Side-chain changes in a minibinder against a RelE/ParE family toxin

The target is a bacterial RelE/ParE family toxin from a type II toxin-antitoxin system. The site spans a helix near its N-terminus, a neighboring strand and a helical stretch toward its C-terminus, and it mixes aromatic, aliphatic and charged side chains.

Target sequence: MRVFLNKWFCRWTKDERVPAATIWAVAEEVVAGNVEADLGGLLFKKRIPRQGEGKRSGYRVLVGFQKQGSNRVVFLYAFSKNQQANITTKERKALQLVAQAFLEATSEQLGQLLLKKEYMEIFENERDS

Starting minibinder, 64 residues: QIHIPAGLIDTSDEAQKAFVKAAIQVLDKVEADGSLTKDEIFELLYRAFLNFDRSEEEAERAAQ

The binder meets the site with two helices. Helix 1 runs from the target's Trp8 and Trp12, past Tyr77, to Lys90 and Ala94. Helix 2 covers the target's Leu97, Val98 and Leu113 and reaches back to Lys7. All structures and binding outcomes here are computed from modelled interfaces, not measured. Each design is made from, and compared with, the best one so far, which I call the baseline.

S12L changes a helix 1 serine that rests against the target's Trp12. By the model's reckoning, this variant is a far weaker binder than the baseline. It has no reliable bound pose, so its contacts are unknown. Possibly there is too little room beside the tryptophan for a branched leucine.

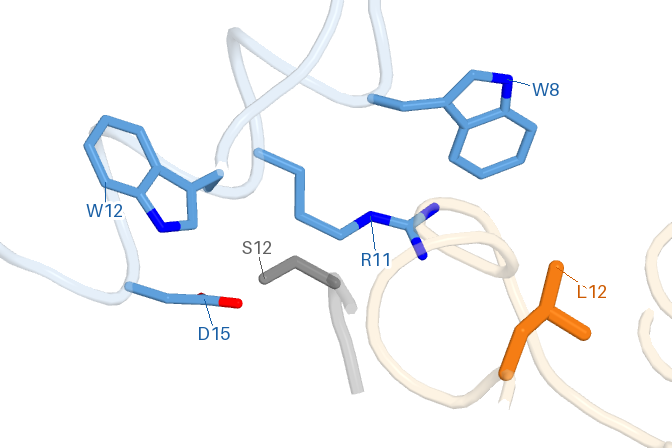
S12L laid onto the earlier design's pose, with the old side chain in gray, the new one in orange, and target Trp8, Arg11, Trp12 and Asp15 in blue. These views use one predicted model apiece and draw its polar contacts as dashes; the description keeps to bonds found in a majority of the models.

D13F+F19D alters two helix 1 residues: Asp13 grazes the target's Ser80, while Phe19 lies against its Trp8, Leu95 and Val98. The complex is predicted to be far less tight than the baseline, and the binder cannot be placed with confidence. Putting a carboxylate into a hydrophobic patch is the likelier cause, though neither mutation is tested alone.

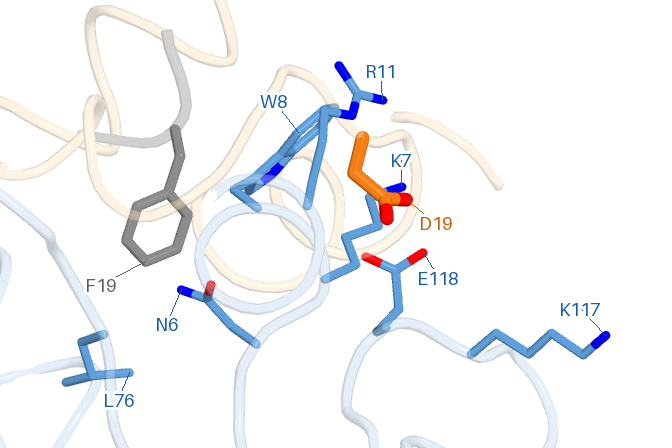
F19D laid onto the earlier pose, among target residues including Lys7, Trp8 and Leu76.

V20E replaces a helix 1 valine that contacts the target's Tyr77 and Glu91. Status of V20E: predicted affinity greatly diminished versus the baseline. No dependable pose emerges. The new acid would probably be partly buried next to target Glu91, losing water while facing a like charge.

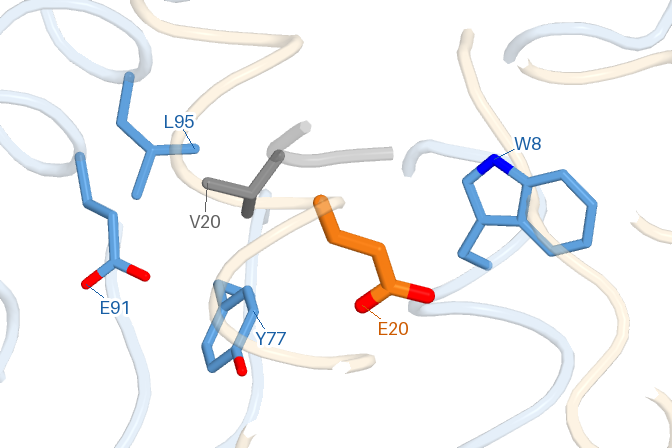
V20E laid onto the earlier pose, with target Trp8, Tyr77, Glu91 and Leu95.

A15I+V20R changes the same valine along with the binder's Ala15, which touches target Trp8. Relative to the baseline, the pair makes the modelled interaction far weaker. Arg20 hydrogen-bonds to target Tyr77 and forms a salt bridge with Glu91, and Ile15 reaches target Trp8 and Arg11. However, the binder's Ser12 leaves target Trp12, and its Tyr46 leaves target Gln112. Extra bulk at either position may disturb the fit more than the new bonds can repay.

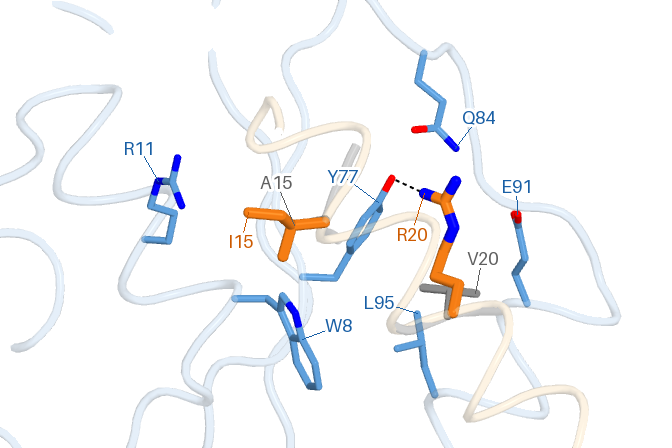
A15I+V20R, with target Trp8, Arg11, Tyr77 and Glu91.

F49R swaps out a helix 2 phenylalanine that sits on the target's Val98. The model flags it as probably much looser than the baseline. Arg49 finds no lasting partner and the binder shifts, with helix 1 losing packing against target Trp12, Ala78 and Leu95. A long, charged side chain seems hard to accommodate here.

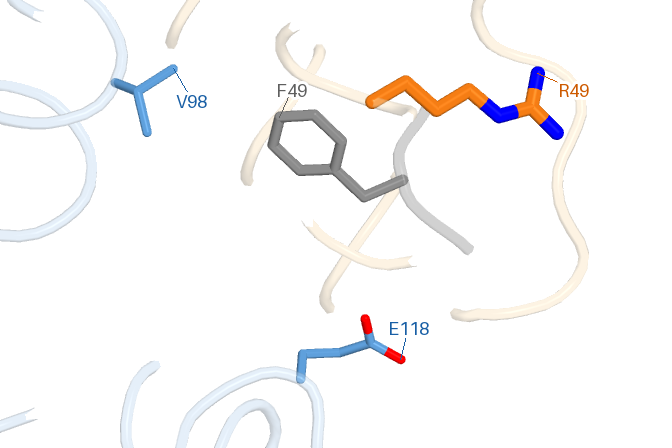
F49R, with target Val98 and Glu118.

K17I+L27V returns to helix 1, where Lys17 brushes the target's Tyr77 and Leu27 contacts its Lys93 and Ala94. What the pair does to predicted binding is leave it about as is, so the starting design remains the baseline. Ile17 stays marginal, while Val27 keeps the old partners and adds target Leu97. Gains elsewhere, including a salt bridge from binder Glu31 to target Lys90, may offset lost packing at target Leu95 and Gln112.

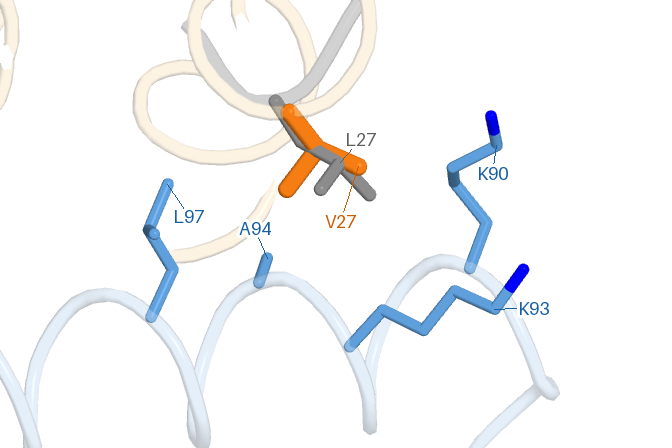
L27V, with target Lys90, Lys93, Ala94 and Leu97.

D39A changes a helix 2 aspartate that hydrogen-bonds to the target's Gln109. By the model's reckoning, the variant is about as good a binder as the baseline, which stays. Ala39 has no persistent contact, while the binder gains some around target Arg11, Trp12 and Asp15. The original bond may be worth little, since water can often satisfy such groups.

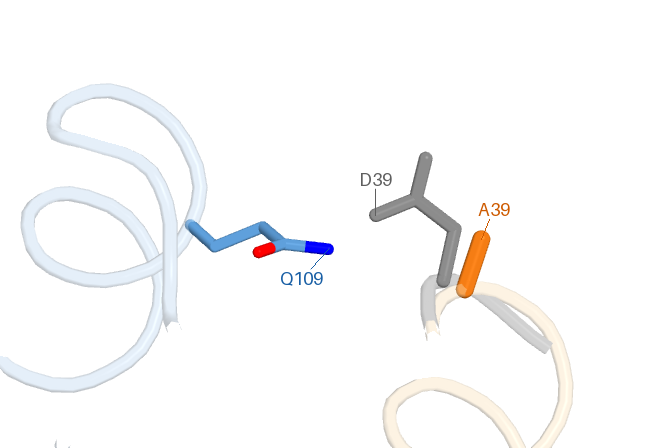
D39A, with target Gln109.

D53S replaces a helix 2 aspartate that forms a salt bridge with the target's Lys7 and lies close to its Glu118. The complex is predicted to hold together more tightly than the baseline, so D53S is carried forward. Ser53 hydrogen-bonds to both target residues, and binder Glu56 now meets target Trp8. A neutral hydroxyl probably removes the repulsion between the acids while keeping a link to the lysine.

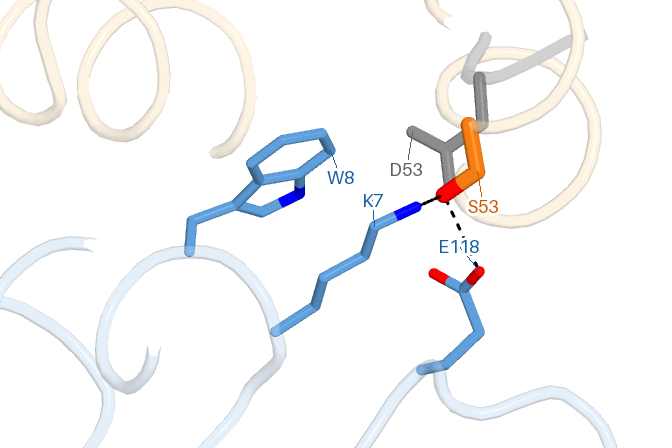
D53S, with target Lys7, Trp8 and Glu118.

A23S+F49S puts a serine in each helix. Ala23 only skims the target's Ala94 and Val98, and Phe49 rests on that same valine. Status of the pair: predicted affinity improved, and both mutations join the baseline. Ser23 remains a marginal contact, whereas Ser49 touches and hydrogen-bonds to target Glu118. That bond is a plausible explanation, though the serines are not tested separately. Given the arginine result, position 49 seems to accept polarity more readily in a small, neutral side chain.

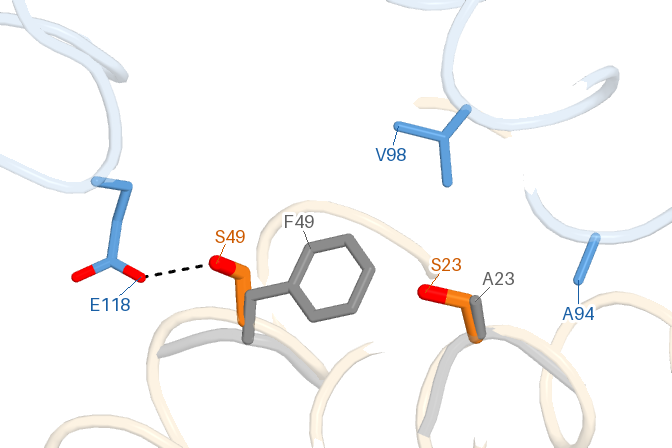
A23S+F49S, with target Ala94, Val98 and Glu118.

Y46Q changes the helix 2 tyrosine lying across the target's Gln112, Leu113 and Lys116. Relative to the baseline, it makes the computed interaction weaker. Of those partners, Gln46 keeps only Leu113. The broad ring presumably covers the leucine and the nonpolar stems of its neighbors in a way that a narrow, flexible amide cannot.

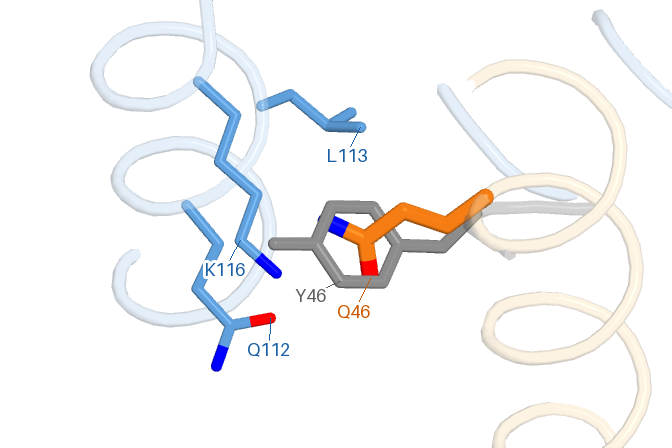
Y46Q, with target Gln112, Leu113 and Lys116.

D10L replaces a binder loop aspartate that has no regular contact with the target. The model flags it as probably tighter than the baseline, and it is carried forward. Leu10 has no regular contact either. Elsewhere, binder Glu56 gains a hydrogen bond to target Trp8, and binder Ser49 loses its packing against target Glu118. The contacts do not really explain the gain, which may reflect loop shape or overall charge.

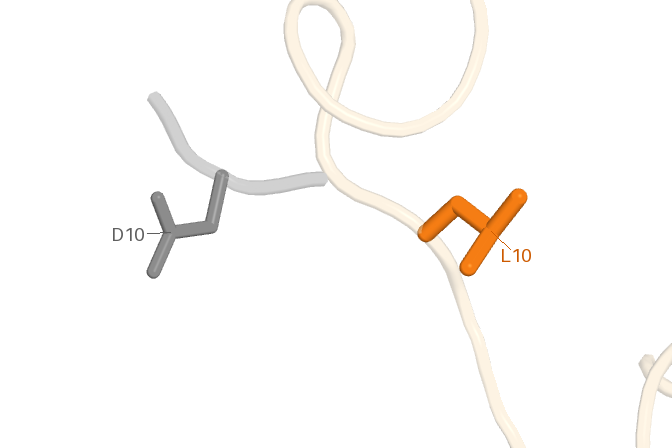
D10L, with the old binder laid onto the new pose and no target residue near enough to draw.

L45H alters a helix 2 leucine seated on the target's Leu97 and Val98. Its expected effect is to leave binding about as it is, and the baseline keeps leucine. His45 contacts the same pair. Histidine is often neutral, and its flat ring can probably supply similar packing here.

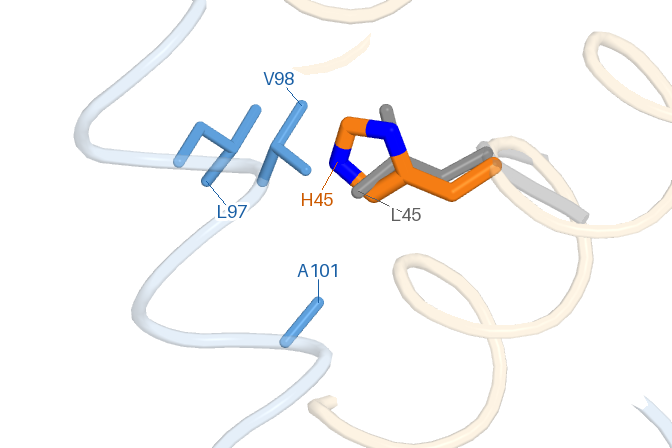
L45H, with target Leu97, Val98 and Ala101.

D39E lengthens the binder acid that hydrogen-bonds to target Gln109. By the model's reckoning, this variant binds about as well as the baseline, and it is not kept. Glu39 makes the same bond. Together with the alanine result, this suggests that neither reach nor charge matters much at this position.

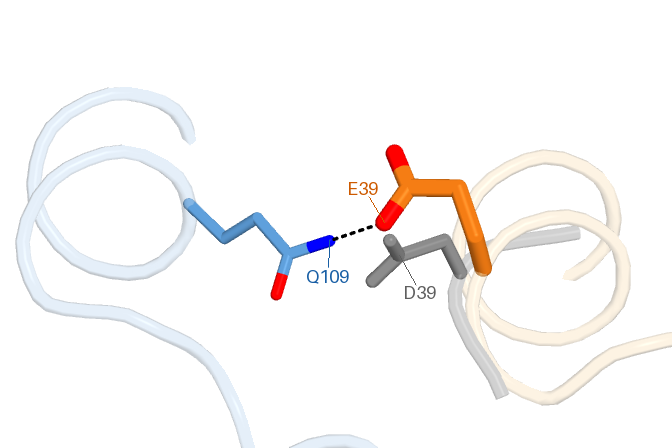
D39E, with target Gln109.

E56I replaces a helix 2 glutamate that hydrogen-bonds to the target's Trp8 and forms a salt bridge with its Arg11. The modelled complex is about as tight as the baseline, so Glu56 stays. Ile56 leans on the tryptophan, while binder Glu60 takes over the salt bridge. Nonpolar packing and a substitute acid appear to make up for what is removed.

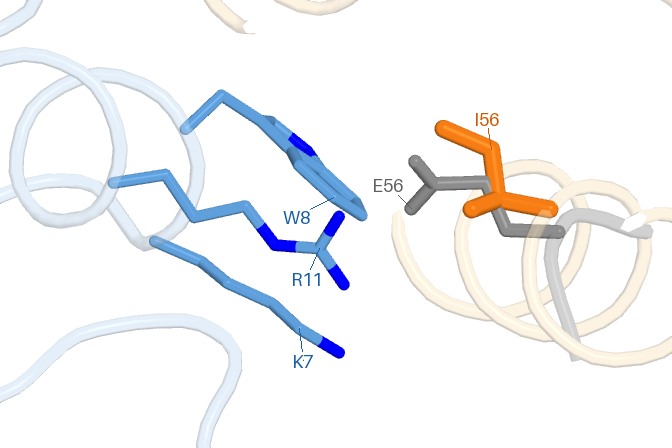
E56I, with target Lys7, Trp8 and Arg11.

D13Q changes a helix 1 aspartate that, in the current baseline, hydrogen-bonds to target Gln83. Status of D13Q: predicted affinity retained, baseline unchanged. Gln13 touches Gln83 and hydrogen-bonds to the target's Tyr77 and the backbone of its Ala78. The new bonds may only repay the cost of ordering and dehydrating a longer side chain.

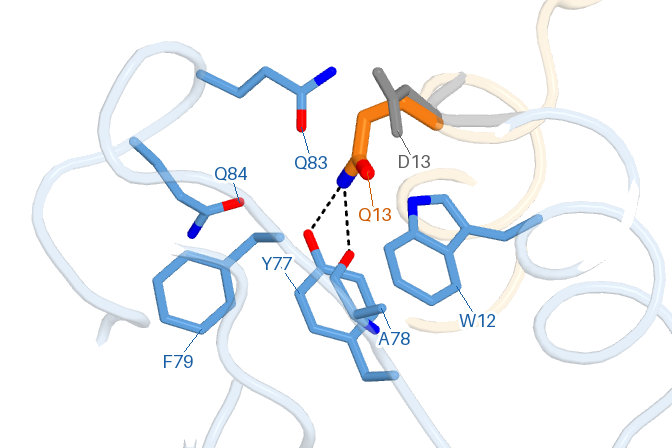
D13Q, with target residues including Tyr77, Ala78 and Gln83.

D39N+E56I neutralizes two helix 2 acids, the first bonded to target Gln109 and the second to target Trp8 and Arg11. Relative to the baseline, the predicted interaction is neither stronger nor weaker, and the pair is not kept. Asn39 preserves its hydrogen bond, Ile56 meets the tryptophan, and binder Glu60 again pairs with the arginine. This fits the tolerance both positions show separately.

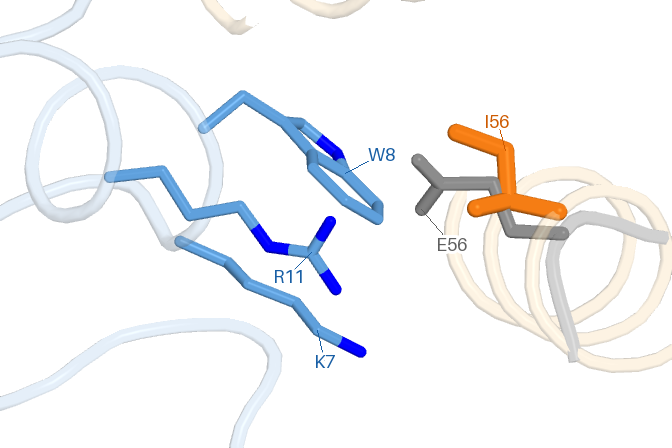
E56I within the double mutant, with target Lys7, Trp8 and Arg11.

L50I changes a helix 2 leucine that lies against the target's Lys116 and Glu118. The model flags it as probably indistinguishable from the baseline, which stands. Ile50 has the same partners, whose flexible side chains can presumably adjust to either branching pattern.

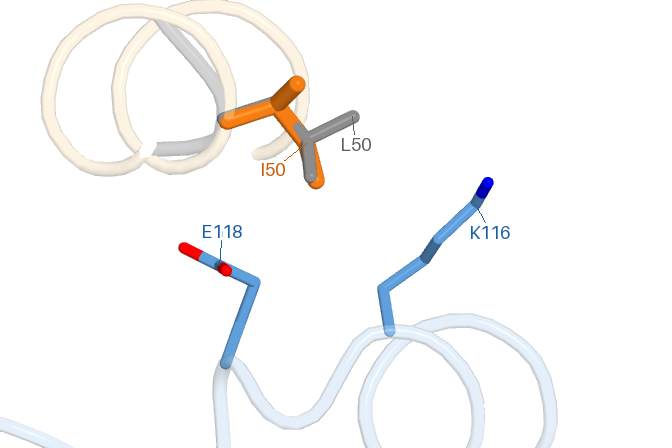
L50I, with target Lys116 and Glu118.

V30K replaces a helix 1 valine that only just reaches the target's Leu97. What it does to computed binding is leave it much the same, so the valine stays. Lys30 makes fuller contact with that leucine, while binder Ser12 loses packing against target Asp15. At this edge position, lysine can probably pack with its carbon chain and keep its charge in water.

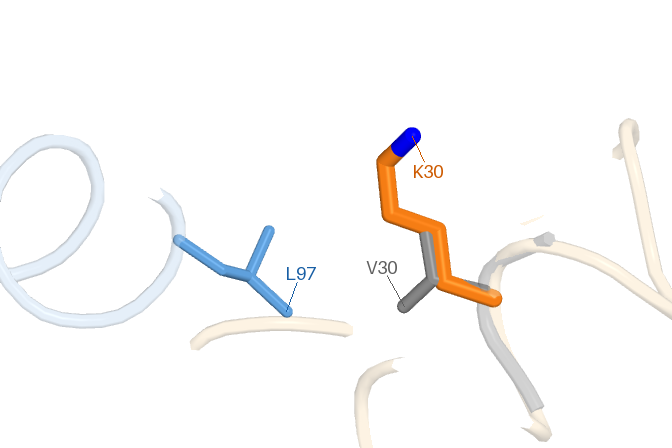
V30K, with target Leu97.

I24V shortens a helix 1 isoleucine that contacts the target's Lys90, Glu91 and Ala94. By the model's reckoning, the variant roughly matches the baseline and does not replace it. Val24 reaches the same residues, so the extra carbon appears dispensable.

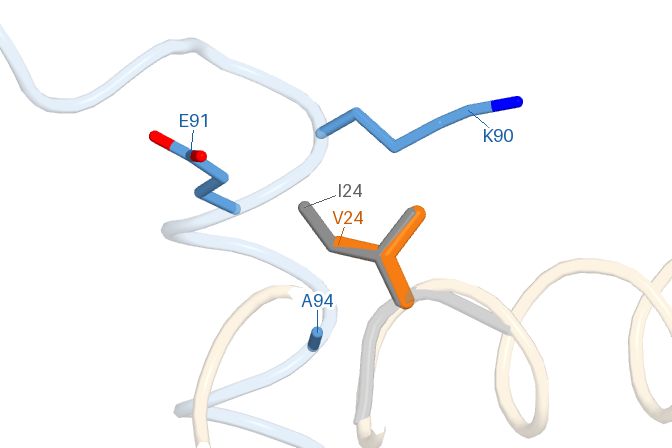
I24V, with target Lys90, Glu91 and Ala94.

The best design overall is D10L+A23S+F49S+D53S. It is predicted to bind far better than the starting design, and its interface is modelled with confidence.

Final sequence: QIHIPAGLILTSDEAQKAFVKASIQVLDKVEADGSLTKDEIFELLYRASLNFSRSEEEAERAAQ

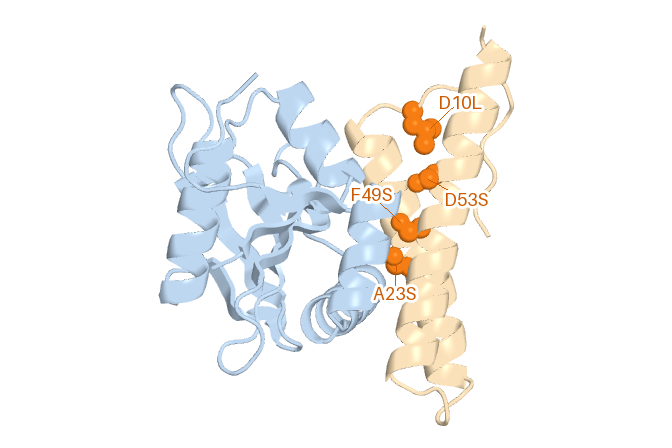
The whole final complex, with the target in pale blue, the binder in pale orange, and the side chains changed by D10L+A23S+F49S+D53S as orange spheres.

On helix 1, the predictions favor a close fit: a small residue such as Ser12 beside target Trp12, and a compact hydrophobe such as Val20 against target Tyr77 and Glu91. Phe19 on target Trp8 and Val98 probably matters too, although that evidence comes from a double mutant. Binder positions 24 and 27 accept valine as well as their larger aliphatic residues. The binder's Gln16, bonded to the backbone of target Ala78, and its Asp28 and Glu31, paired with target Lys90, are part of the modelled interface but untested.

On helix 2, the predictions favor an aromatic ring at position 46 over target Gln112, Leu113 and Lys116, with Phe42 and Phe52 providing further, untested packing. Facing target Lys7 and Glu118, they favor small, neutral hydrogen-bonding groups: serine at binder position 53, and serine at 49 when introduced with Ser23. Leucine is preferred to aspartate at loop position 10 for unclear reasons, while binder positions 30, 39, 45, 50 and 56 tolerate the substitutions tried.

The changes to avoid in the binder, on these predictions, are bulk at position 12, charge at 20 and probably 19, arginine at 49, trading the ring at 46 for an amide, and an acid at 53 next to the target's Glu118.